Researcher: The target is a bacterial Trm112 family protein: MGNQAPISEDLLNILRCPVGVHDKTKGDDPGRLRLVNNLWLVCDDSGYKYPIRDGIPVLLPEEGQKWKDVPESELPSVLPPESN

The starting nanobody, numbered sequentially along its chain, is: EVQLVESGGGVVQPGGSLRLSCAASGFALSDYLMAWYRQAAGIERELIASINEWGNPAYVDSVKGRFTISRDNSENTMYLQMNSLRAEDTGLYYCARIDVVLGLRYYWGQGTLVTVSS

Co-folded model of the target and the binder:
Amino acid sequence: MGNQAPISEDLLNILRCPVGVHDKTKGDDPGRLRLVNNLWLVCDDSGYKYPIRDGIPVLLPEEGQKWKDVPESELPSVLPPESN
Amino acid sequence: EVQLVESGGGVVQPGGSLRLSCAASGFALSDYLMAWYRQAAGIERELIASINEWGNPAYVDSVKGRFTISRDNSENTMYLQMNSLRAEDTGLYYCARIDVVLGLRYYWGQGTLVTVSS
């Protein structure tokens, strides 16, 4: 039913990684995002990963940088609460 | 203040063409993810084409090769060129600005009606 995905497939297909989009060595349309575990947007072109918090893709370069060095297989299954 | 005003809708025969315009005010259109949506009677609003901050277009499969999204930054206006129109393209066409950074948020125009009928 309507709770299968945190964002629509159409929106997913048009969003881009704010870092990966600039890497012209990756083709005509770099910075595409994959949805992983209904929780993460992963950019294969930059290695950046972005959580979806309460239906909101956190597509900020500084957020993606936090997770760049975390392999996709090690991404948390439950987002930690944001802290001060 | 953000405003979007669509124009260019009308009645056209199958196989015909229309060009829709979306005039933006209160922001620079080129700084944002912009999109065209359409809504047929009894159906939820559907994305059909987008142009991102970097100028890259994207299309759903049903309009690829027939529709072209573009923008004119000097006129702060986005366009949708629709060719080879079909009856199933009938609907109310909206332009949208899609904000993501501080929360998923859509700004909509009022829509412009396209009717494709024989």

Where do they meet?

Modeller: All structures and outcomes here are computed rather than measured, and real binding may differ. The site is a largely nonpolar stretch of helices and loops. Binder L33 in CDR1, framework L47 and S50 in CDR2 gather around target I14, with L47 also reaching target D10. In CDR2, W54 lies against target P18, V21 and H22. In CDR3, V100 meets target P57 and L104 meets target L11.

Researcher: Is making W54Y and V100G in the binder a neutral change for predicted binding?

Modeller: No, it is predicted to be very detrimental. Tyrosine offers target P18, V21 and H22 a smaller ring, and glycine removes the side chain resting on target P57. Either loss could matter, but the variant has no reliable pose.

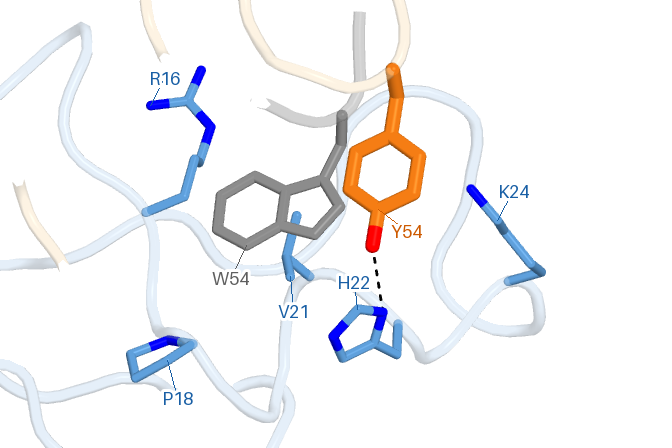
W54Y beside target R16, P18, V21 and H22, with the old side chain gray, the new one orange and target residues blue. Each close-up shows one of several predicted models, with close polar atoms joined by dashes; a bond that most other predictions lack is treated as absent in the text.

Researcher: Would S50M with V100F hurt the binder's modelled grip?

Modeller: Yes, it is expected to weaken binding greatly. Both side chains grow, which may crowd target I14 and P57, though their new placement is uncertain.

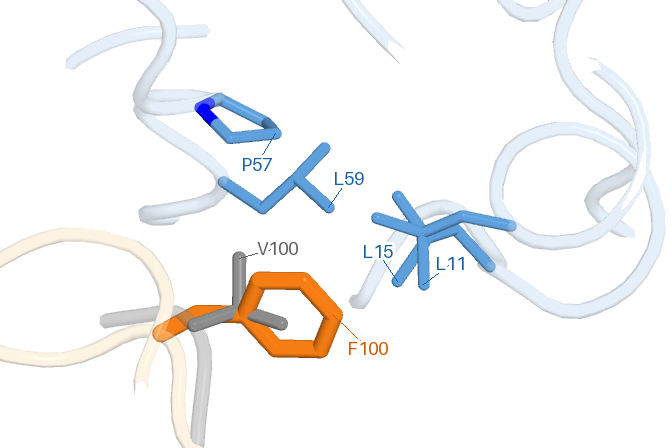
V100F laid onto the earlier pose, with target L11, L15, P57 and L59.

Researcher: Can N52W with V100Y out-bind the running best in the predictions?

Modeller: No, it falls far short. Binder N52 only grazes target R16, while V100 sits against target P57. Two large aromatics may not fit, but no dependable pose shows how they sit.

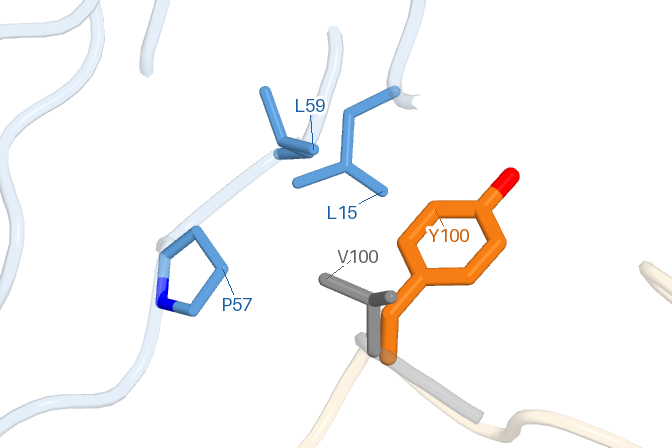
V100Y with target L15, P57 and L59.

Researcher: Should S50F with L104Y be considered a downgrade?

Modeller: Yes, a predicted downgrade. Rings replace the serine beside target I14 and the leucine on target L11. The new contacts are unresolved, so excess bulk is only a possible cause.

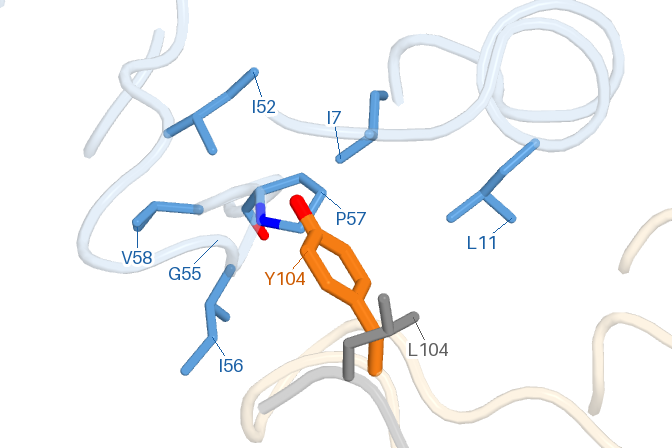
L104Y laid onto the earlier pose, with target I7, L11, I56 and P57.

Researcher: Can you tell me whether S50M with V101I damages the interface?

Modeller: Yes, predicted binding suffers. Binder V101 has no consistent partner beforehand, so suspicion falls on methionine crowding target I14, although the variant cannot be placed with confidence.

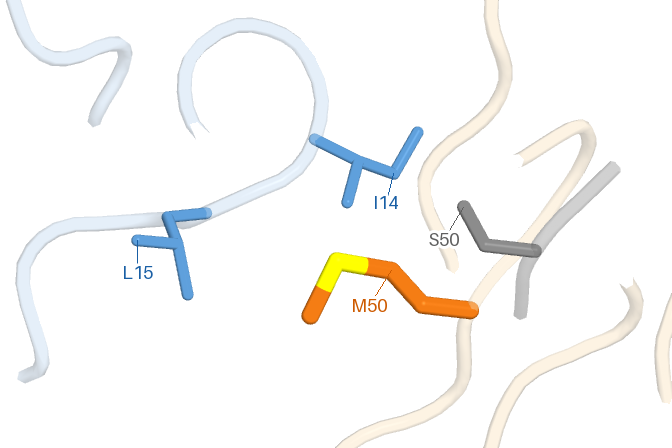
S50M with target I14 and L15.

Researcher: Is V100M with G103I a neutral change?

Modeller: No, it is computed to be detrimental. Methionine lengthens the side chain at target P57, and isoleucine replaces a glycine skimming target I56. CDR3 may need compactness or flexibility here, but the resulting geometry is unclear.

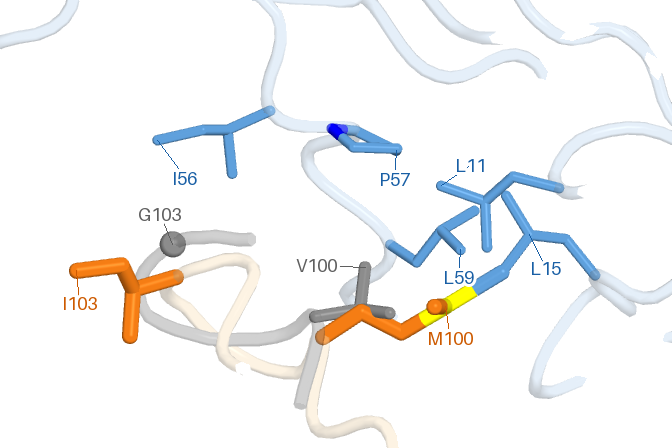
V100M and G103I with target L15, I56, P57 and L59.

Researcher: Would N56T with P57I, both in the binder's CDR2, hurt its modelled grip?

Modeller: No, they are predicted to improve it, and both enter the running best. Binder N56 brushes target V21, whereas T56 brushes target R16 and D29. Binder position 57 has no steady contact before or after. Elsewhere, binder W54 gains target R16, and V100 gains target L15 while losing target P57. Replacing proline may let the loop settle differently, but neither substitution is tested alone.

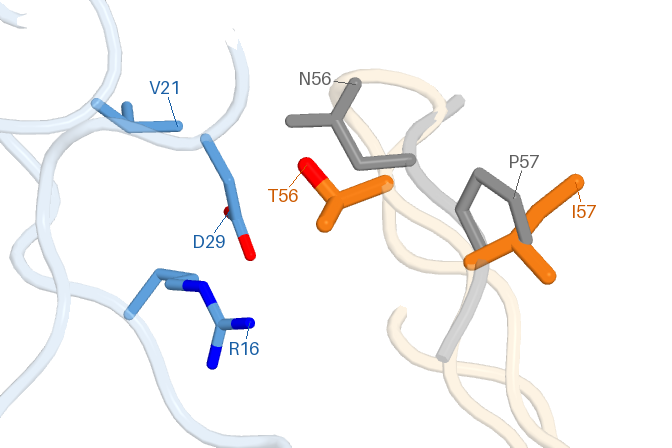
Binder N56T and P57I with target R16, V21 and D29.

Researcher: Can T56A with V100Y out-bind that new running best in the predictions?

Modeller: No, it falls well short. Alanine removes the hydroxyl near target R16 and D29, and tyrosine may be too big for valine's place against target L15 and L59. No trustworthy pose emerges to check this.

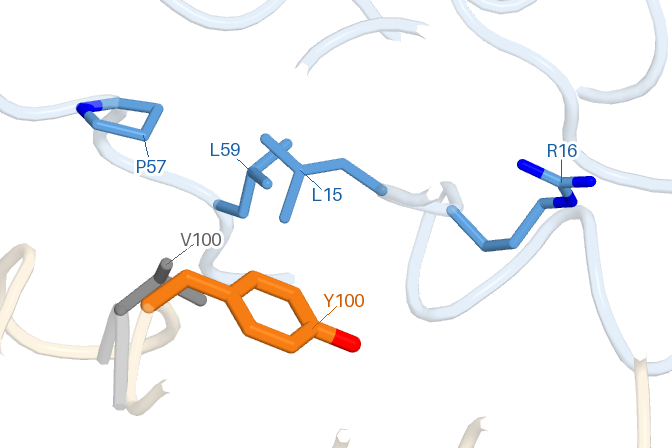
V100Y with target L15, R16, P57 and L59.

Researcher: Should S50L with W54L count as a downgrade?

Modeller: Yes, a large predicted downgrade, with the pose left uncertain. The pair adds bulk beside target I14 and removes the broad ring spanning target R16, P18, V21 and H22. Either could spoil the fit.

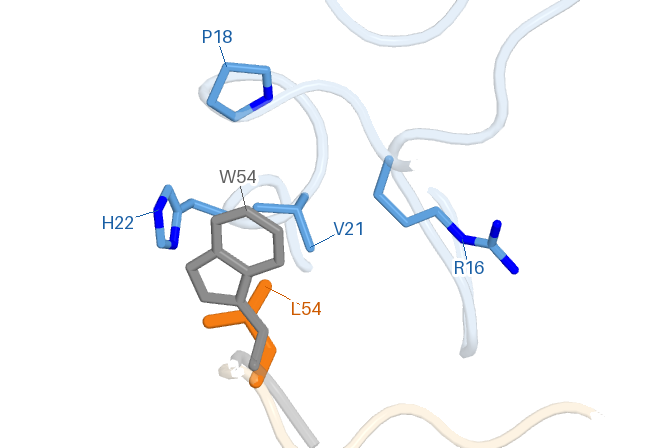
W54L laid onto the earlier pose, with target R16, P18, V21 and H22.

Researcher: Does W54S alone damage the interface?

Modeller: Yes, binding is expected to suffer. Tryptophan's packing gives way to glancing contacts with target V21, K24, D28 and P30. Binder T56 gains packing and a hydrogen bond with target D29, and L104 reaches target P57, but V100 loses target L15 and V101 loses target L60. The gains apparently cannot replace the ring's broad surface.

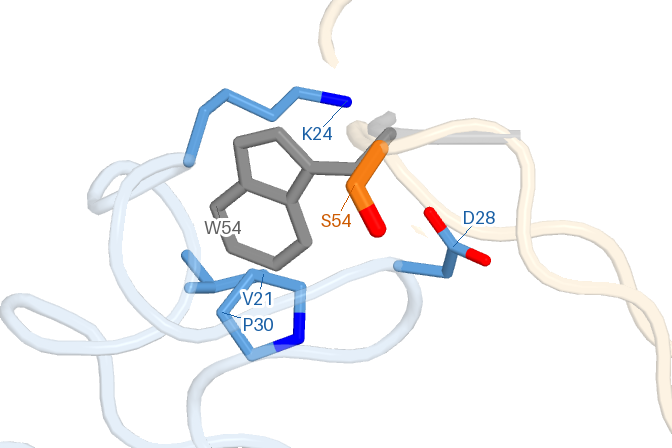
W54S with target V21, K24, D28 and P30, the old binder laid onto the new pose.

Researcher: Is T56P with G103Y neutral?

Modeller: No, it is predicted to be severely detrimental. The old residues only lightly touch target R16, D29 and I56, and the new contacts are unknown. Adding proline and removing glycine both restrict the backbone, which might distort the loops.

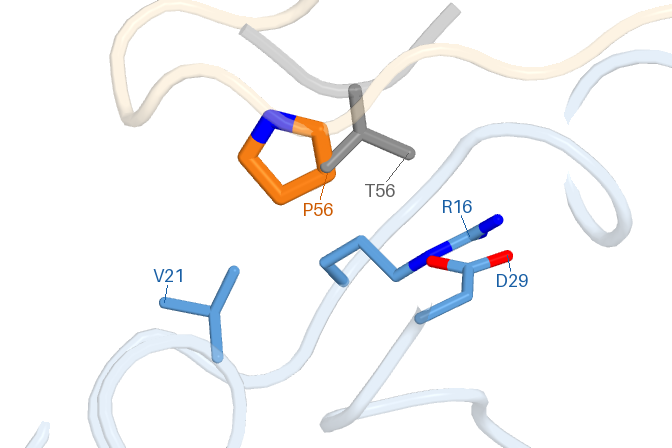
T56P with target R16, V21 and D29.

Researcher: Would L33D with N52D hurt the modelled grip?

Modeller: Yes, predicted binding weakens sharply. Aspartate at binder 52 could in principle pair with nearby target R16, but at 33 it puts a charge where leucine covers target I14. Burying that charge is a plausible cost, though there is no reliable pose to confirm it.

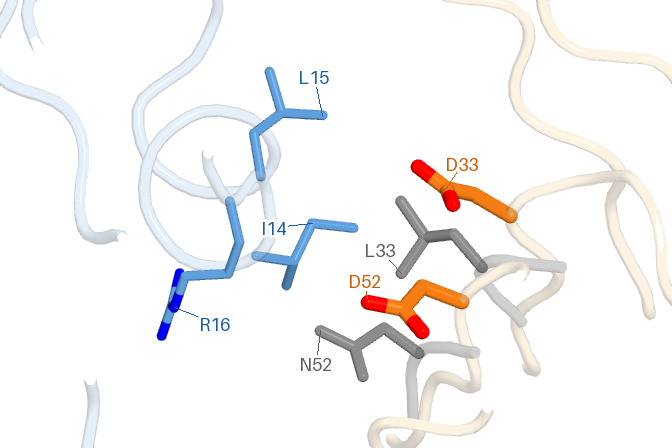
L33D and N52D with target I14, L15 and R16.

Researcher: Can A58Y out-bind the running best in the predictions?

Modeller: Yes, it can, and it is carried forward. Alanine in CDR2 scarcely reaches target I14, while tyrosine lies against target N13 and I14 and hydrogen bonds to N13. A ring with a polar tip seems to suit this mixed surface, even though binder L47 loses target I14 and W54 loses target R16.

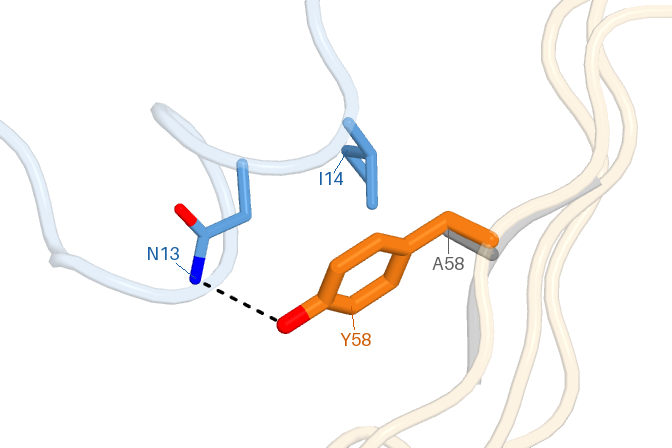
A58Y with target N13 and I14.

Researcher: Should I98A with L104G be considered a downgrade?

Modeller: Yes, a steep one in the predictions. Binder I98 grazes target L11 and I14, and L104 rests on target L11. Neither replacement keeps a steady contact, suggesting that this nonpolar helix face needs longer side chains from CDR3.

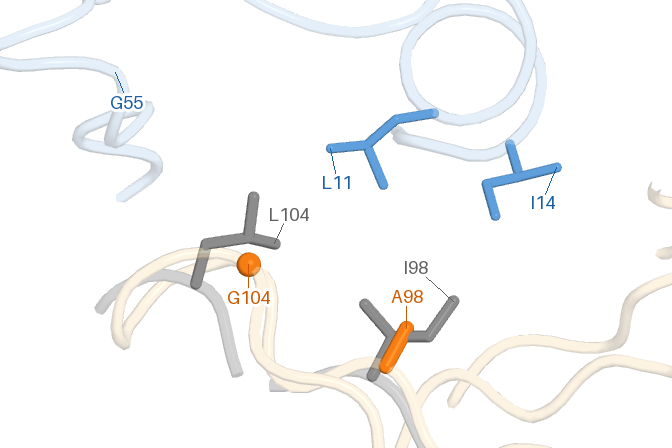
I98A and L104G with target L11, I14 and G55.

Researcher: Can you tell me whether W54M damages the interface?

Modeller: Yes, predicted binding suffers badly. Methionine keeps target V21 and H22 but trades target P18 for K24. A flexible chain may be a poor substitute for a flat ring against proline, although the contacts do not explain so large a drop.

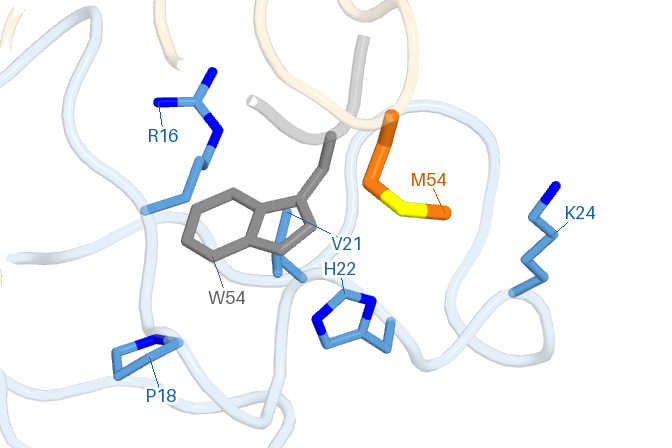
W54M with target P18, V21, H22 and K24.

Researcher: Is S50L with G103F a neutral step?

Modeller: No, it is computed to be highly detrimental. Two small residues, next to target I14 and I56 respectively, become bulky. Crowding is plausible, but the variant's placement is uncertain.

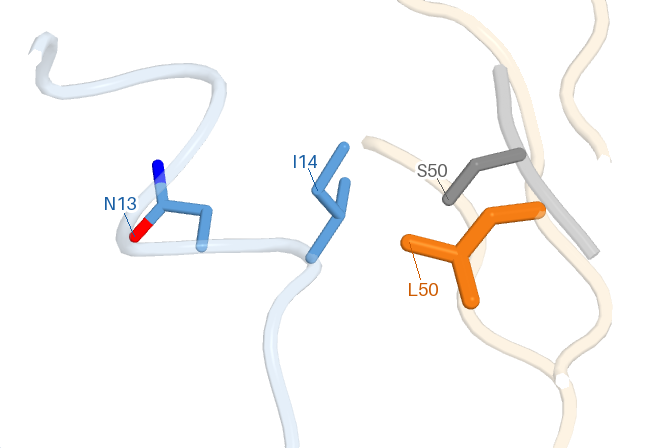
S50L with target N13 and I14.

Researcher: Would I98T hurt the modelled grip?

Modeller: Yes, it is expected to weaken binding. Threonine keeps a faint contact with target L11 and loses the one with target I14. Binder L47 regains target I14 and forms a backbone hydrogen bond to target D10, apparently without compensating. Even a lightly touching isoleucine may help complete a nonpolar patch.

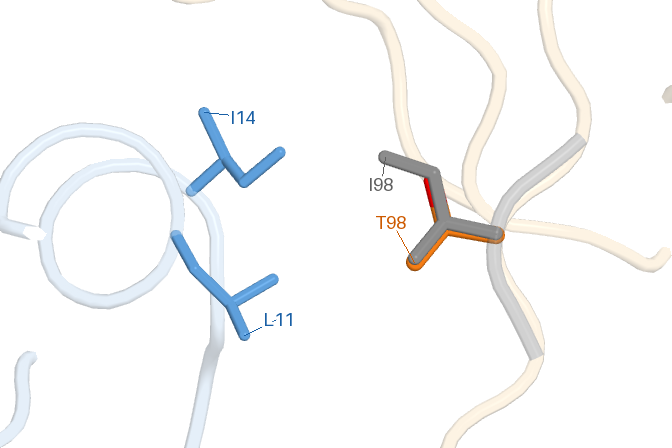
I98T with target L11 and I14.

Researcher: Can L102Y with L104I out-bind the running best in the predictions?

Modeller: Yes, it can, and both are kept. Binder L102 has no stable partner, whereas Y102 lies against target L60. Binder I104 retains target L11 and adds target P57. Broader nonpolar coverage probably helps, but the credit cannot be divided between them.

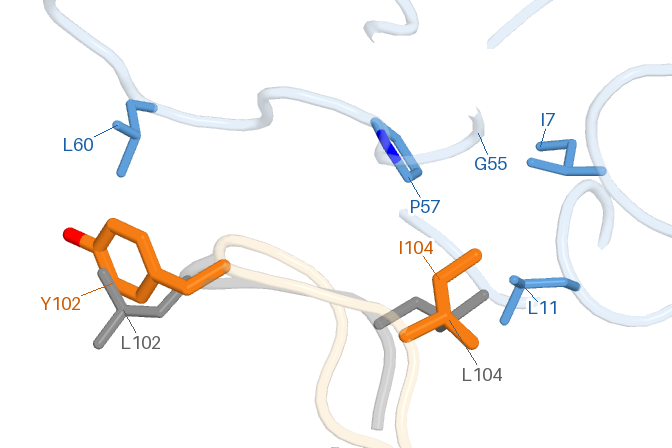
L102Y and L104I with target L11, P57 and L60.

Researcher: Which design ranks highest overall?

Modeller: The one carrying N56T, P57I, A58Y, L102Y and L104I. It ranks far above the start, with a confidently predicted interface: EVQLVESGGGVVQPGGSLRLSCAASGFALSDYLMAWYRQAAGIERELIASINEWGTIYYVDSVKGRFTISRDNSENTMYLQMNSLRAEDTGLYYCARIDVVYGIRYYWGQGTLVTVSS

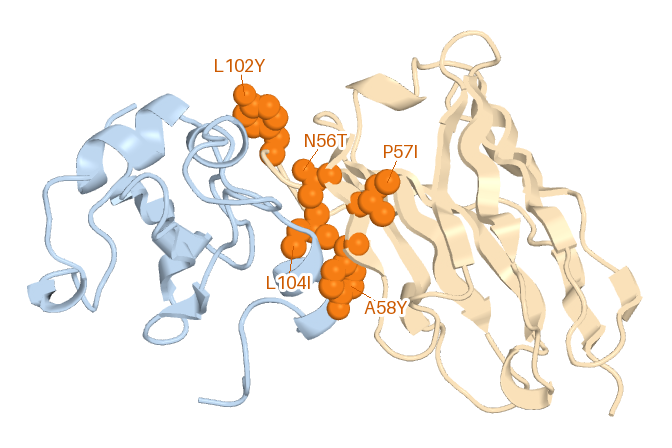
The whole final complex, target pale blue and binder pale orange, with side chains that differ from the start as orange spheres.

Researcher: What does this target want from a binder?

Modeller: The predictions favor broad nonpolar coverage with two aromatics in CDR2: tryptophan at 54 against target P18, V21 and H22, and tyrosine at 58 against target N13 and I14. Single substitutions support both, as well as isoleucine over threonine at binder 98.

The remaining evidence comes from paired substitutions and is less certain. It favors binder L33 and a small S50 at target I14, with T56 and I57 together in CDR2. In CDR3 it favors a compact V100 on target L15 and P57, V101 and Y102 around target L60, and I104 across target L11 and P57.

The predictions argue against replacing binder W54 with smaller side chains and, more tentatively, against adding bulk at 50, 100 or 103, putting a charge at 33, or cutting 100 or 104 down to glycine.